The target is the transcription regulator TrmB N-terminal domain-containing protein from Cuniculiplasma.

Target sequence: MKITSKLNSDIACCSDLLESVFNFGKTDVEIFYALTPGKWFRIEKISKDIKKDQSTVYRSLQKLISMGFVMRDSRIIENGGYYYEYALSVSSTLDKVIREKIDELTDRLRSLSRDLIRELESREMIQ

Starting binder sequence: MSLLERAAALLEYYLERGELDKFFRELAKDPELAKTFFDAVASLSDEEIEEMAREEGLTVDEVIKIIGHGDAGSESFRKFARYMIKVLRARARQ

Predicted complex (target, then binder):
């Protein structure tokens, strides 16, 4: 996996960030863009819009919810029963999720950079 | 008693009576219990879905449809509920 090759492209787009940093697959990206901000969707609608079966959509929604990209709400039906709806997390939550991940990766890259330099110094090539 | 066990016990009580509509009326009165139940349903794993389908004589597609929309009066939902009691109790022990 080459994060720099995707993000260094002159035509890099927001989905390249999602794929490279958050390990989004194709279905994850499709759902992320199918969910219009501020609107709630049933799984049947999502499945129809991206032309994928509900089991595939279900698994992707679980992943997106666990990462904080998607919210889930339950509704109790008057005559007994329920249904779920899904929405993109609000923009402030998305900003927080993305910023926290970028900070985490930045800290790890800085740590690895220091370890690399320390290793090279101990090999007598860098004094 | 954990909220998971309370949800299982309440579900079992109304399932045995054929009154699952009343189960949902009770959930409407108890937001914490409702959240516990609906979070459990919405987070069923692939393994749990496959096992439910096998044990209750449903297809995986049927189980996924019930996860997205449960109808208290349907036979397929009664089968789903029977398995959900097991899931809730298993999670209560973790």
């Amino acid at each position: 996996m080459k994060i720099t090759s995707k993000l260094n492209s002159d035509i890099a787009c927001c989905s390249d960030l999602l794929e490279s940093v958050f390990n989004f697959g194709k279905t994850d990206v499709e759902i992320f863009y199918a969910l219009t901000p501020g609107k709630w969707f049933r799984i049947e609608k999502i499945s129809k819009d991206i032309k994928k079966d509900q089991s595939t959509v279900y698994r992707s929604l679980q992943k997106l919810i666990s990462m904080g990209f998607v919210m889930r709400d339950s509704r109790i039906i008057e005559n007994g029963g329920y249904y779920y709806e899904y929405a993109l997390s609000v923009s402030s939550t998305l900003d927080k999720v993305i910023r926290e991940k970028i900070d985490e990766l930045t800290d790890r890259l800085r740590s690895l950079s220091r370890d690399l330099i320390r290793e090279l110094e101990s090999r007598e090539m860098i004094q | 008693m954990s909220l998971l066990e309370r949800a299982a016990a309440l579900l079992e009580y109304y399932l045995e009576r054929g009154e699952l509509d009343k189960f949902f009326r009770e959930l409407a009165k108890d937001p914490e219990l409702a959240k516990t139940f609906f979070d459990a349903v919405a987070s069923l794993s692939d393994e749990e879905i496959e096992e439910m389908a096998r044990e209750e004589g449903l297809t995986v597609d049927e189980v996924i449809k019930i996860i997205g929309h449960g109808d208290a009066g349907s036979e397929s939902f009664r089968k789903f509920a029977r398995y959900m009691i097991k899931v809730l109790r298993a999670r209560a022990r973790q």

All structures and effects on binding described here are computed, and none is measured.

The first design makes two edits in the binder's fifth helix, D61→N and G68→E. D61 has no steady contact with the target, while G68 pairs backbone to backbone with target Y84. Predicted affinity rises sharply, and this becomes the working design. E68 keeps the backbone pairing, lies against target I43, Y58 and Y86, and hydrogen-bonds to Y86. N61 only grazes target S55. Filling the space beside the glycine is the likelier source of the gain, though the edits are not tested separately.

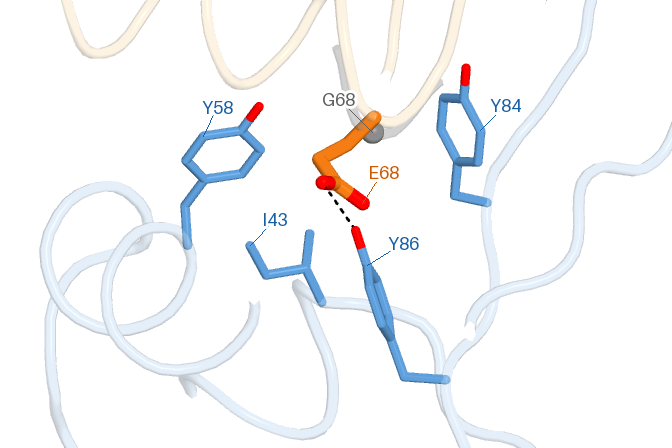
G68→E beside target I43, Y58, Y84 and Y86, with the old side chain in gray, the new one in orange and target residues in blue. Throughout, dashed lines are the polar contacts of just the one model drawn; some don't hold up in repeat predictions, and the text doesn't count them.

Next come V41→T and G70→F. V41, in the third helix, rests against target Y84, and G70, in a short strand, makes a backbone hydrogen bond with target Y82. The pair ranks far lower and is dropped. T41 hydrogen-bonds to both tyrosines and F70 presses on target G81 and Y82, but binder A42 and A72 lose their backbone bonds to target Q62 and G80. The ring may crowd the closely paired strands, although T41 could share the blame.

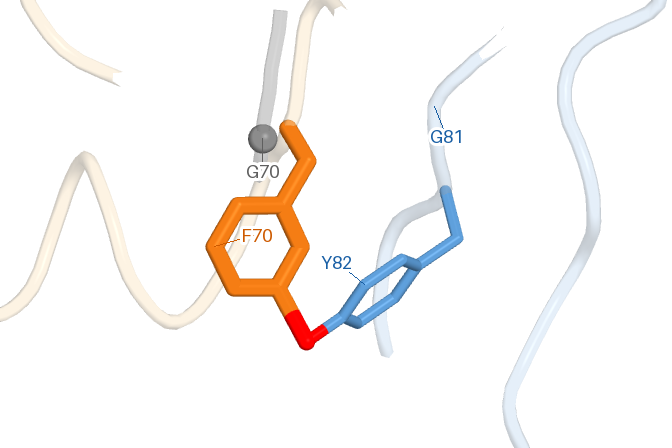
G70→F with target G81 and Y82.

E68→D shortens the side chain that reaches target I43, Y58 and Y86. This edit is expected to reduce affinity, so the glutamate stays. D68 still bonds to Y84 and Y86, but it loses Y58 and sits close to target E44. Repulsion between the two negative charges plausibly contributes to the drop.

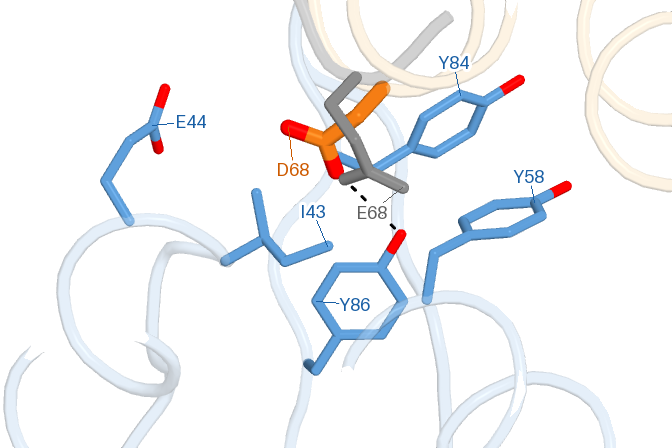
E68→D with target I43, E44, Y58, Y84 and Y86.

V41→L enlarges the binder residue that leans on target Y84. The ranking hardly moves, and the working design keeps valine. L41 touches target Y82 as well as Y84, so there seems to be room for a larger hydrophobic group, but little reward for it.

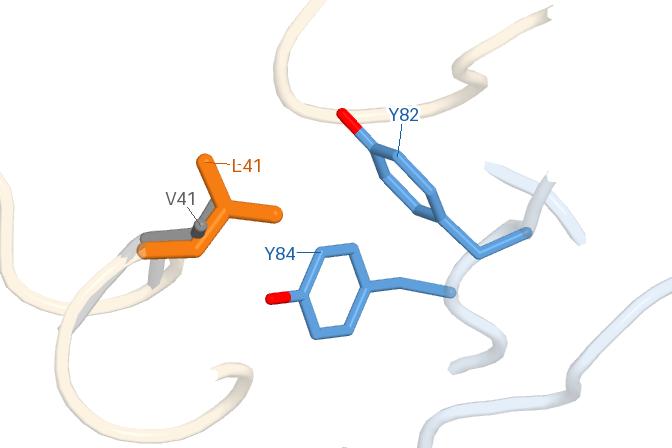
V41→L with target Y82 and Y84.

The next design combines A28→R and A72→Y. A28, in the second helix, just brushes target I76. A72, in a loop, sits against target G80 and pairs with its backbone. The result is inferior by the score, and neither edit is kept. R28 now lies along I76. Y72 spreads over target N79, G80 and G81, trading the G80 bond for one to the backbone of N79, while binder F24 loses touch with G81. The added bulk may disturb the fit around this target loop, but either edit could be responsible.

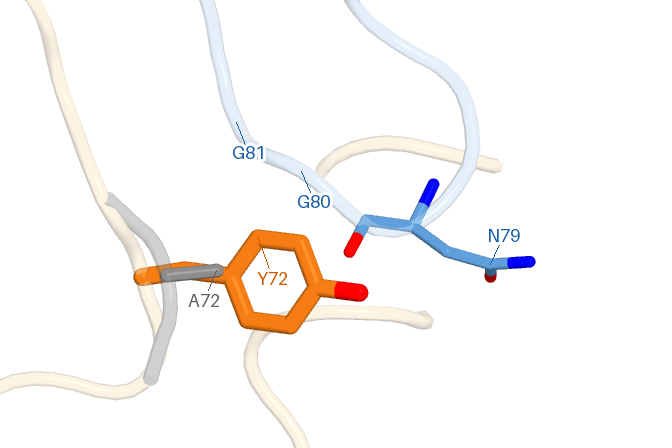
A72→Y with target N79, G80 and G81.

I64→V trims a fifth-helix residue that contacts target S55 and Y58. Predicted affinity is essentially unchanged, and isoleucine stays. V64 holds both contacts and also meets target Q54, which suggests that the smaller branched side chain covers this patch adequately.

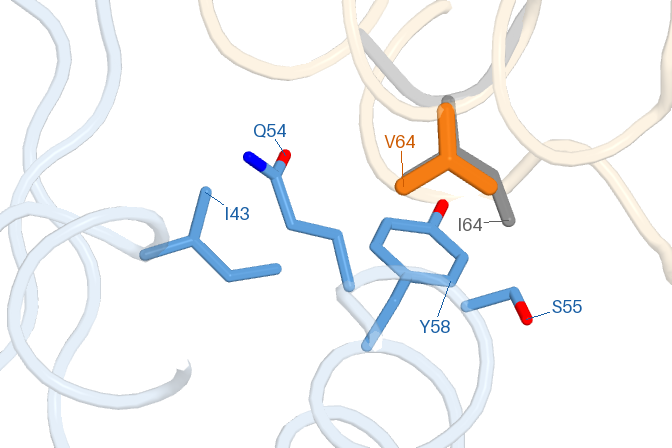
I64→V with target I43, Q54, S55 and Y58.

G70→N puts a modest polar side chain on the strand residue that pairs with target Y82. The design ranks worse and is set aside. N70 keeps that pairing and touches Y82, but binder A72 loses its bond to target G80, and binder D46 its salt bridge to target R59. With no second edit involved, this suggests that even a moderate side chain fits poorly here.

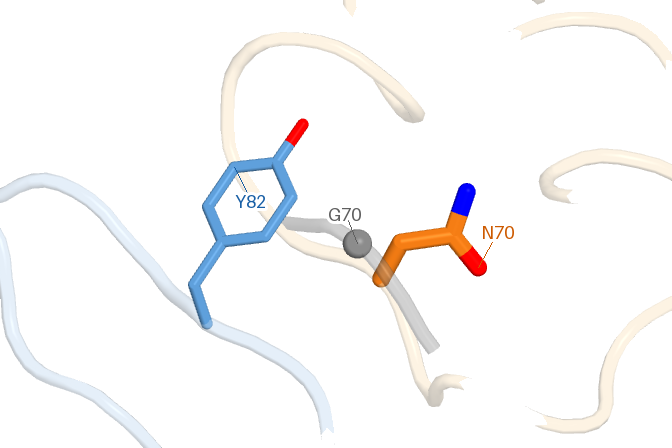
G70→N with target Y82.

D21→Y and I67→T are made together. D21, in the second helix, skims target N79 and G80. I67, in the fifth, lies against target Y58 and bonds to target Y82 through its backbone. Predicted affinity falls, so both are discarded. Y21 is as peripheral as the aspartate was, while T67 keeps the backbone bond but no longer reaches Y58. Losing hydrophobic cover on that ring is a reasonable explanation, though a cost from Y21 cannot be excluded.

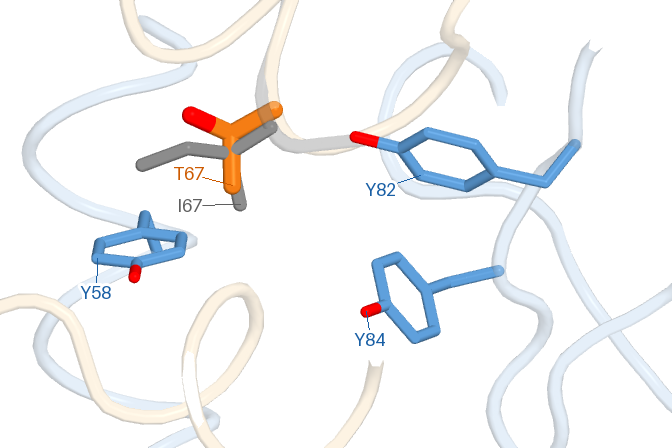
I67→T with target Y58, Y82 and Y84.

G70→I tries a branched hydrophobic residue opposite the backbone of target Y82. It ranks far lower than the working design, which keeps its glycine. I70 retains the backbone bond and lies against Y82, but binder F77 loses its own contact with that tyrosine. The new side chain probably intrudes on space that F77 and Y82 need in order to meet.

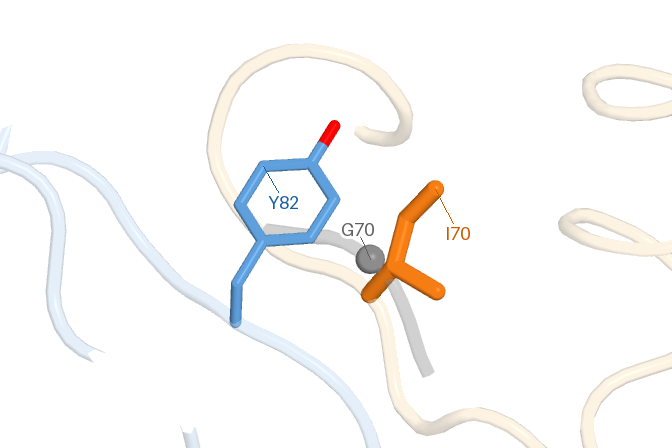
G70→I with target Y82.

Another design pairs D21→N with F38→K. D21 is at the fringe of target N79 and G80, whereas F38, in the third helix, lies across target S74, I76, Y82 and Y84. The combination is expected to reduce affinity and is not carried forward. N21 settles against N79. K38 hydrogen-bonds to S74 and still touches I76, but keeps only a backbone bond to Y84 and no longer lies against either tyrosine. Nearby, binder V41 also loses Y84. A charged, flexible chain is likely a poor substitute for a ring on this aromatic surface, although the two edits cannot be separated.

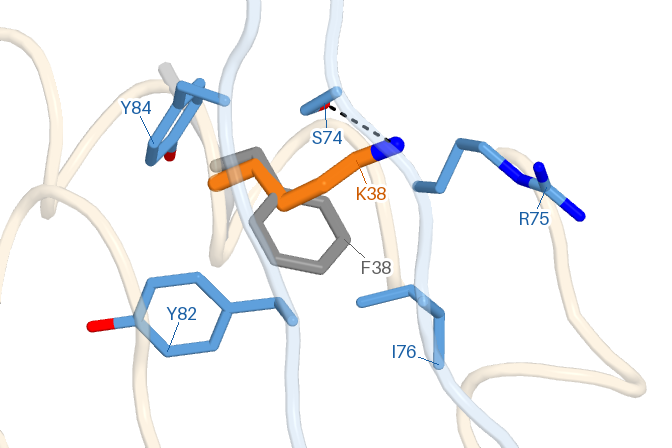
F38→K with target S74, R75, I76, Y82 and Y84.

A42→W changes a small third-helix residue that sits against target R72 and Y84 and makes a backbone bond to target Q62. By the score, the tryptophan is inferior, and alanine stays. W42 touches target Y58, L61, Q62, I65, R72, Y84 and Y86, and its backbone bond shifts from Q62 to Y58. Broad as it is, this contact does not explain the drop. The large ring may simply be too tight a fit.

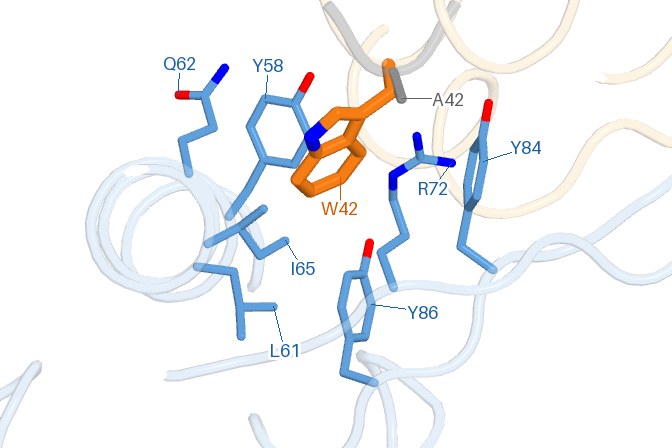
A42→W with target Y58, L61, Q62, I65, R72, Y84 and Y86.

A42→S adds only a hydroxyl at the same spot beside target R72 and Y84. This design ranks about level with the working design and is not adopted. S42 preserves the alanine's contacts and adds a hydrogen bond to R72, while binder D46 loses its salt bridge to target R59. A small polar group appears to fit without offering a net advantage.

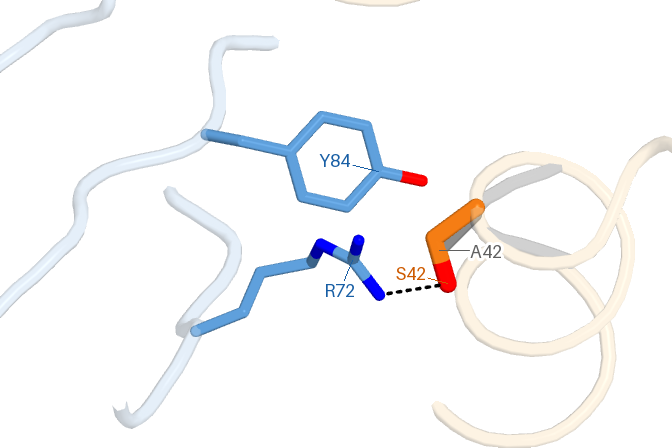
A42→S with target R72 and Y84.

E68→N removes the charge from the binder residue nestled among target I43, Y58 and Y86. Predicted affinity holds steady, and glutamate is retained. N68 touches I43 and Y58 and keeps the bonds to target Y84 and Y86. Asparagine is close in size to aspartate, which ranked lower, so shortness alone is probably not the problem. The site seems to accept a polar side chain as long as it does not hold a negative charge near target E44.

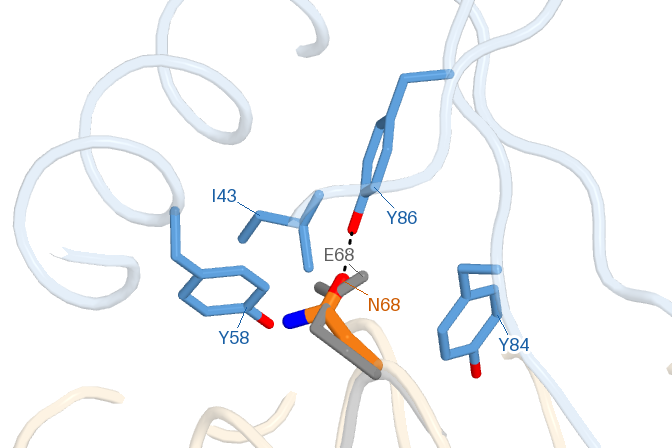
E68→N with target I43, Y58, Y84 and Y86.

A72→V enlarges the loop residue that touches target G80 and pairs with its backbone. The score shows no real difference, so alanine remains. V72 still touches G80, but the backbone bond disappears, as does the salt bridge from binder D46 to target R59. Neither seems essential, so their loss is unlikely to be the whole reason that G70→N ranked worse.

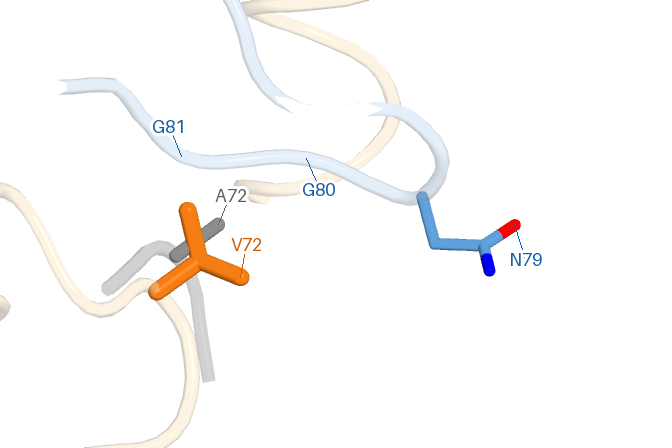
A72→V with target N79, G80 and G81.

A42→V and G70→L come next. A42 meets target Q62, R72 and Y84, and G70 pairs with target Y82. Predicted affinity falls steeply, and both edits are dropped. V42 keeps the alanine's contacts and adds a backbone bond to target Y58. L70 lies against Y82, and binder F77 again loses that contact. The resemblance to G70→I points toward the leucine, though valine is never tested alone at position 42.

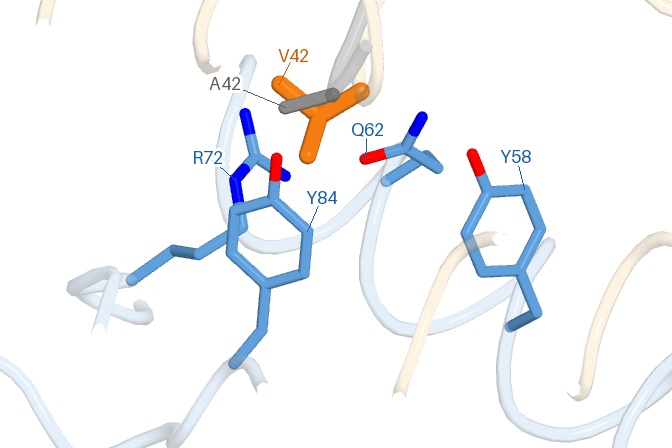
A42→V with target Y58, Q62, R72 and Y84.

I66→W alters a fifth-helix residue whose only link to the target is a backbone hydrogen bond to Y82. The design ranks higher and becomes the working design. W66 keeps that bond and makes no side-chain contact with the target. Elsewhere, binder F24 gains target G80, and binder A42 and N61 gain hydrogen bonds to target Y84 and S55. Binder D46, I49 and H69 lose their links to target R59, Y58 and R42, respectively. These mixed shifts do not clearly explain the gain, which may come from the tryptophan steadying the binder's own fold.

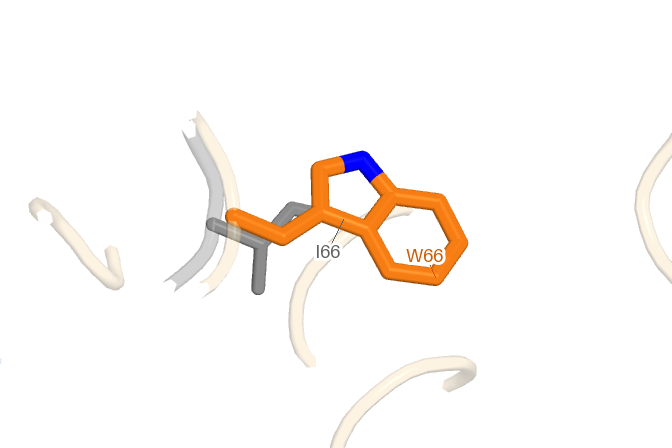
I66→W, with no target residue close enough to be drawn.

The best design overall carries D61→N, G68→E and I66→W. It ranks far higher than the starting binder, and its interface is predicted with confidence.

Final binder sequence: MSLLERAAALLEYYLERGELDKFFRELAKDPELAKTFFDAVASLSDEEIEEMAREEGLTVNEVIKWIEHGDAGSESFRKFARYMIKVLRARARQ

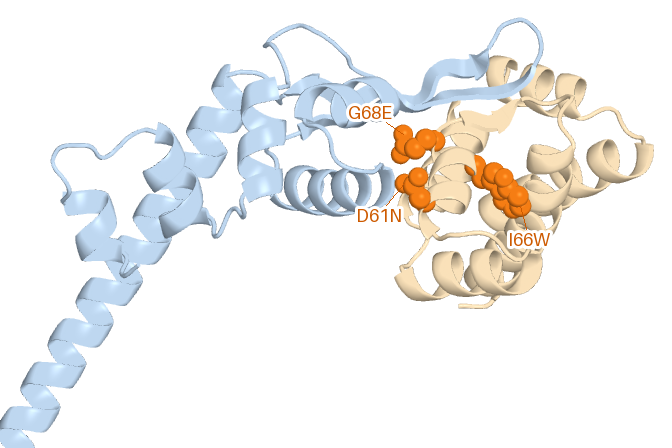
The final complex, with the target in pale blue, the binder in pale orange and the side chains that differ from the start as orange spheres.

For this target, the predictions favor a binder that pairs with the backbone of target G80, Y82 and Y84, here through A72, G70 and E68, and covers the nearby tyrosines with hydrophobic side chains. Binder F24, F38 and F77 gather around target Y82, F38 and V41 cover Y84, and I64 and I67 cover Y58. Leucine at 41 and valine at 64 serve about equally well, while designs that put lysine at 38 or threonine at 67, each alongside another edit, rank lower.

At binder position 68, the predictions favor glutamate or asparagine, which reach target I43 and Y58 and hydrogen-bond to Y86, and they disfavor aspartate. Position 42 does best with a small residue such as alanine or serine, position 72 accepts alanine or valine, and tryptophan at 66 appears to help indirectly. Above all, they favor glycine at 70, since every design with a side chain there ranks lower, and those with a large hydrophobic one far lower.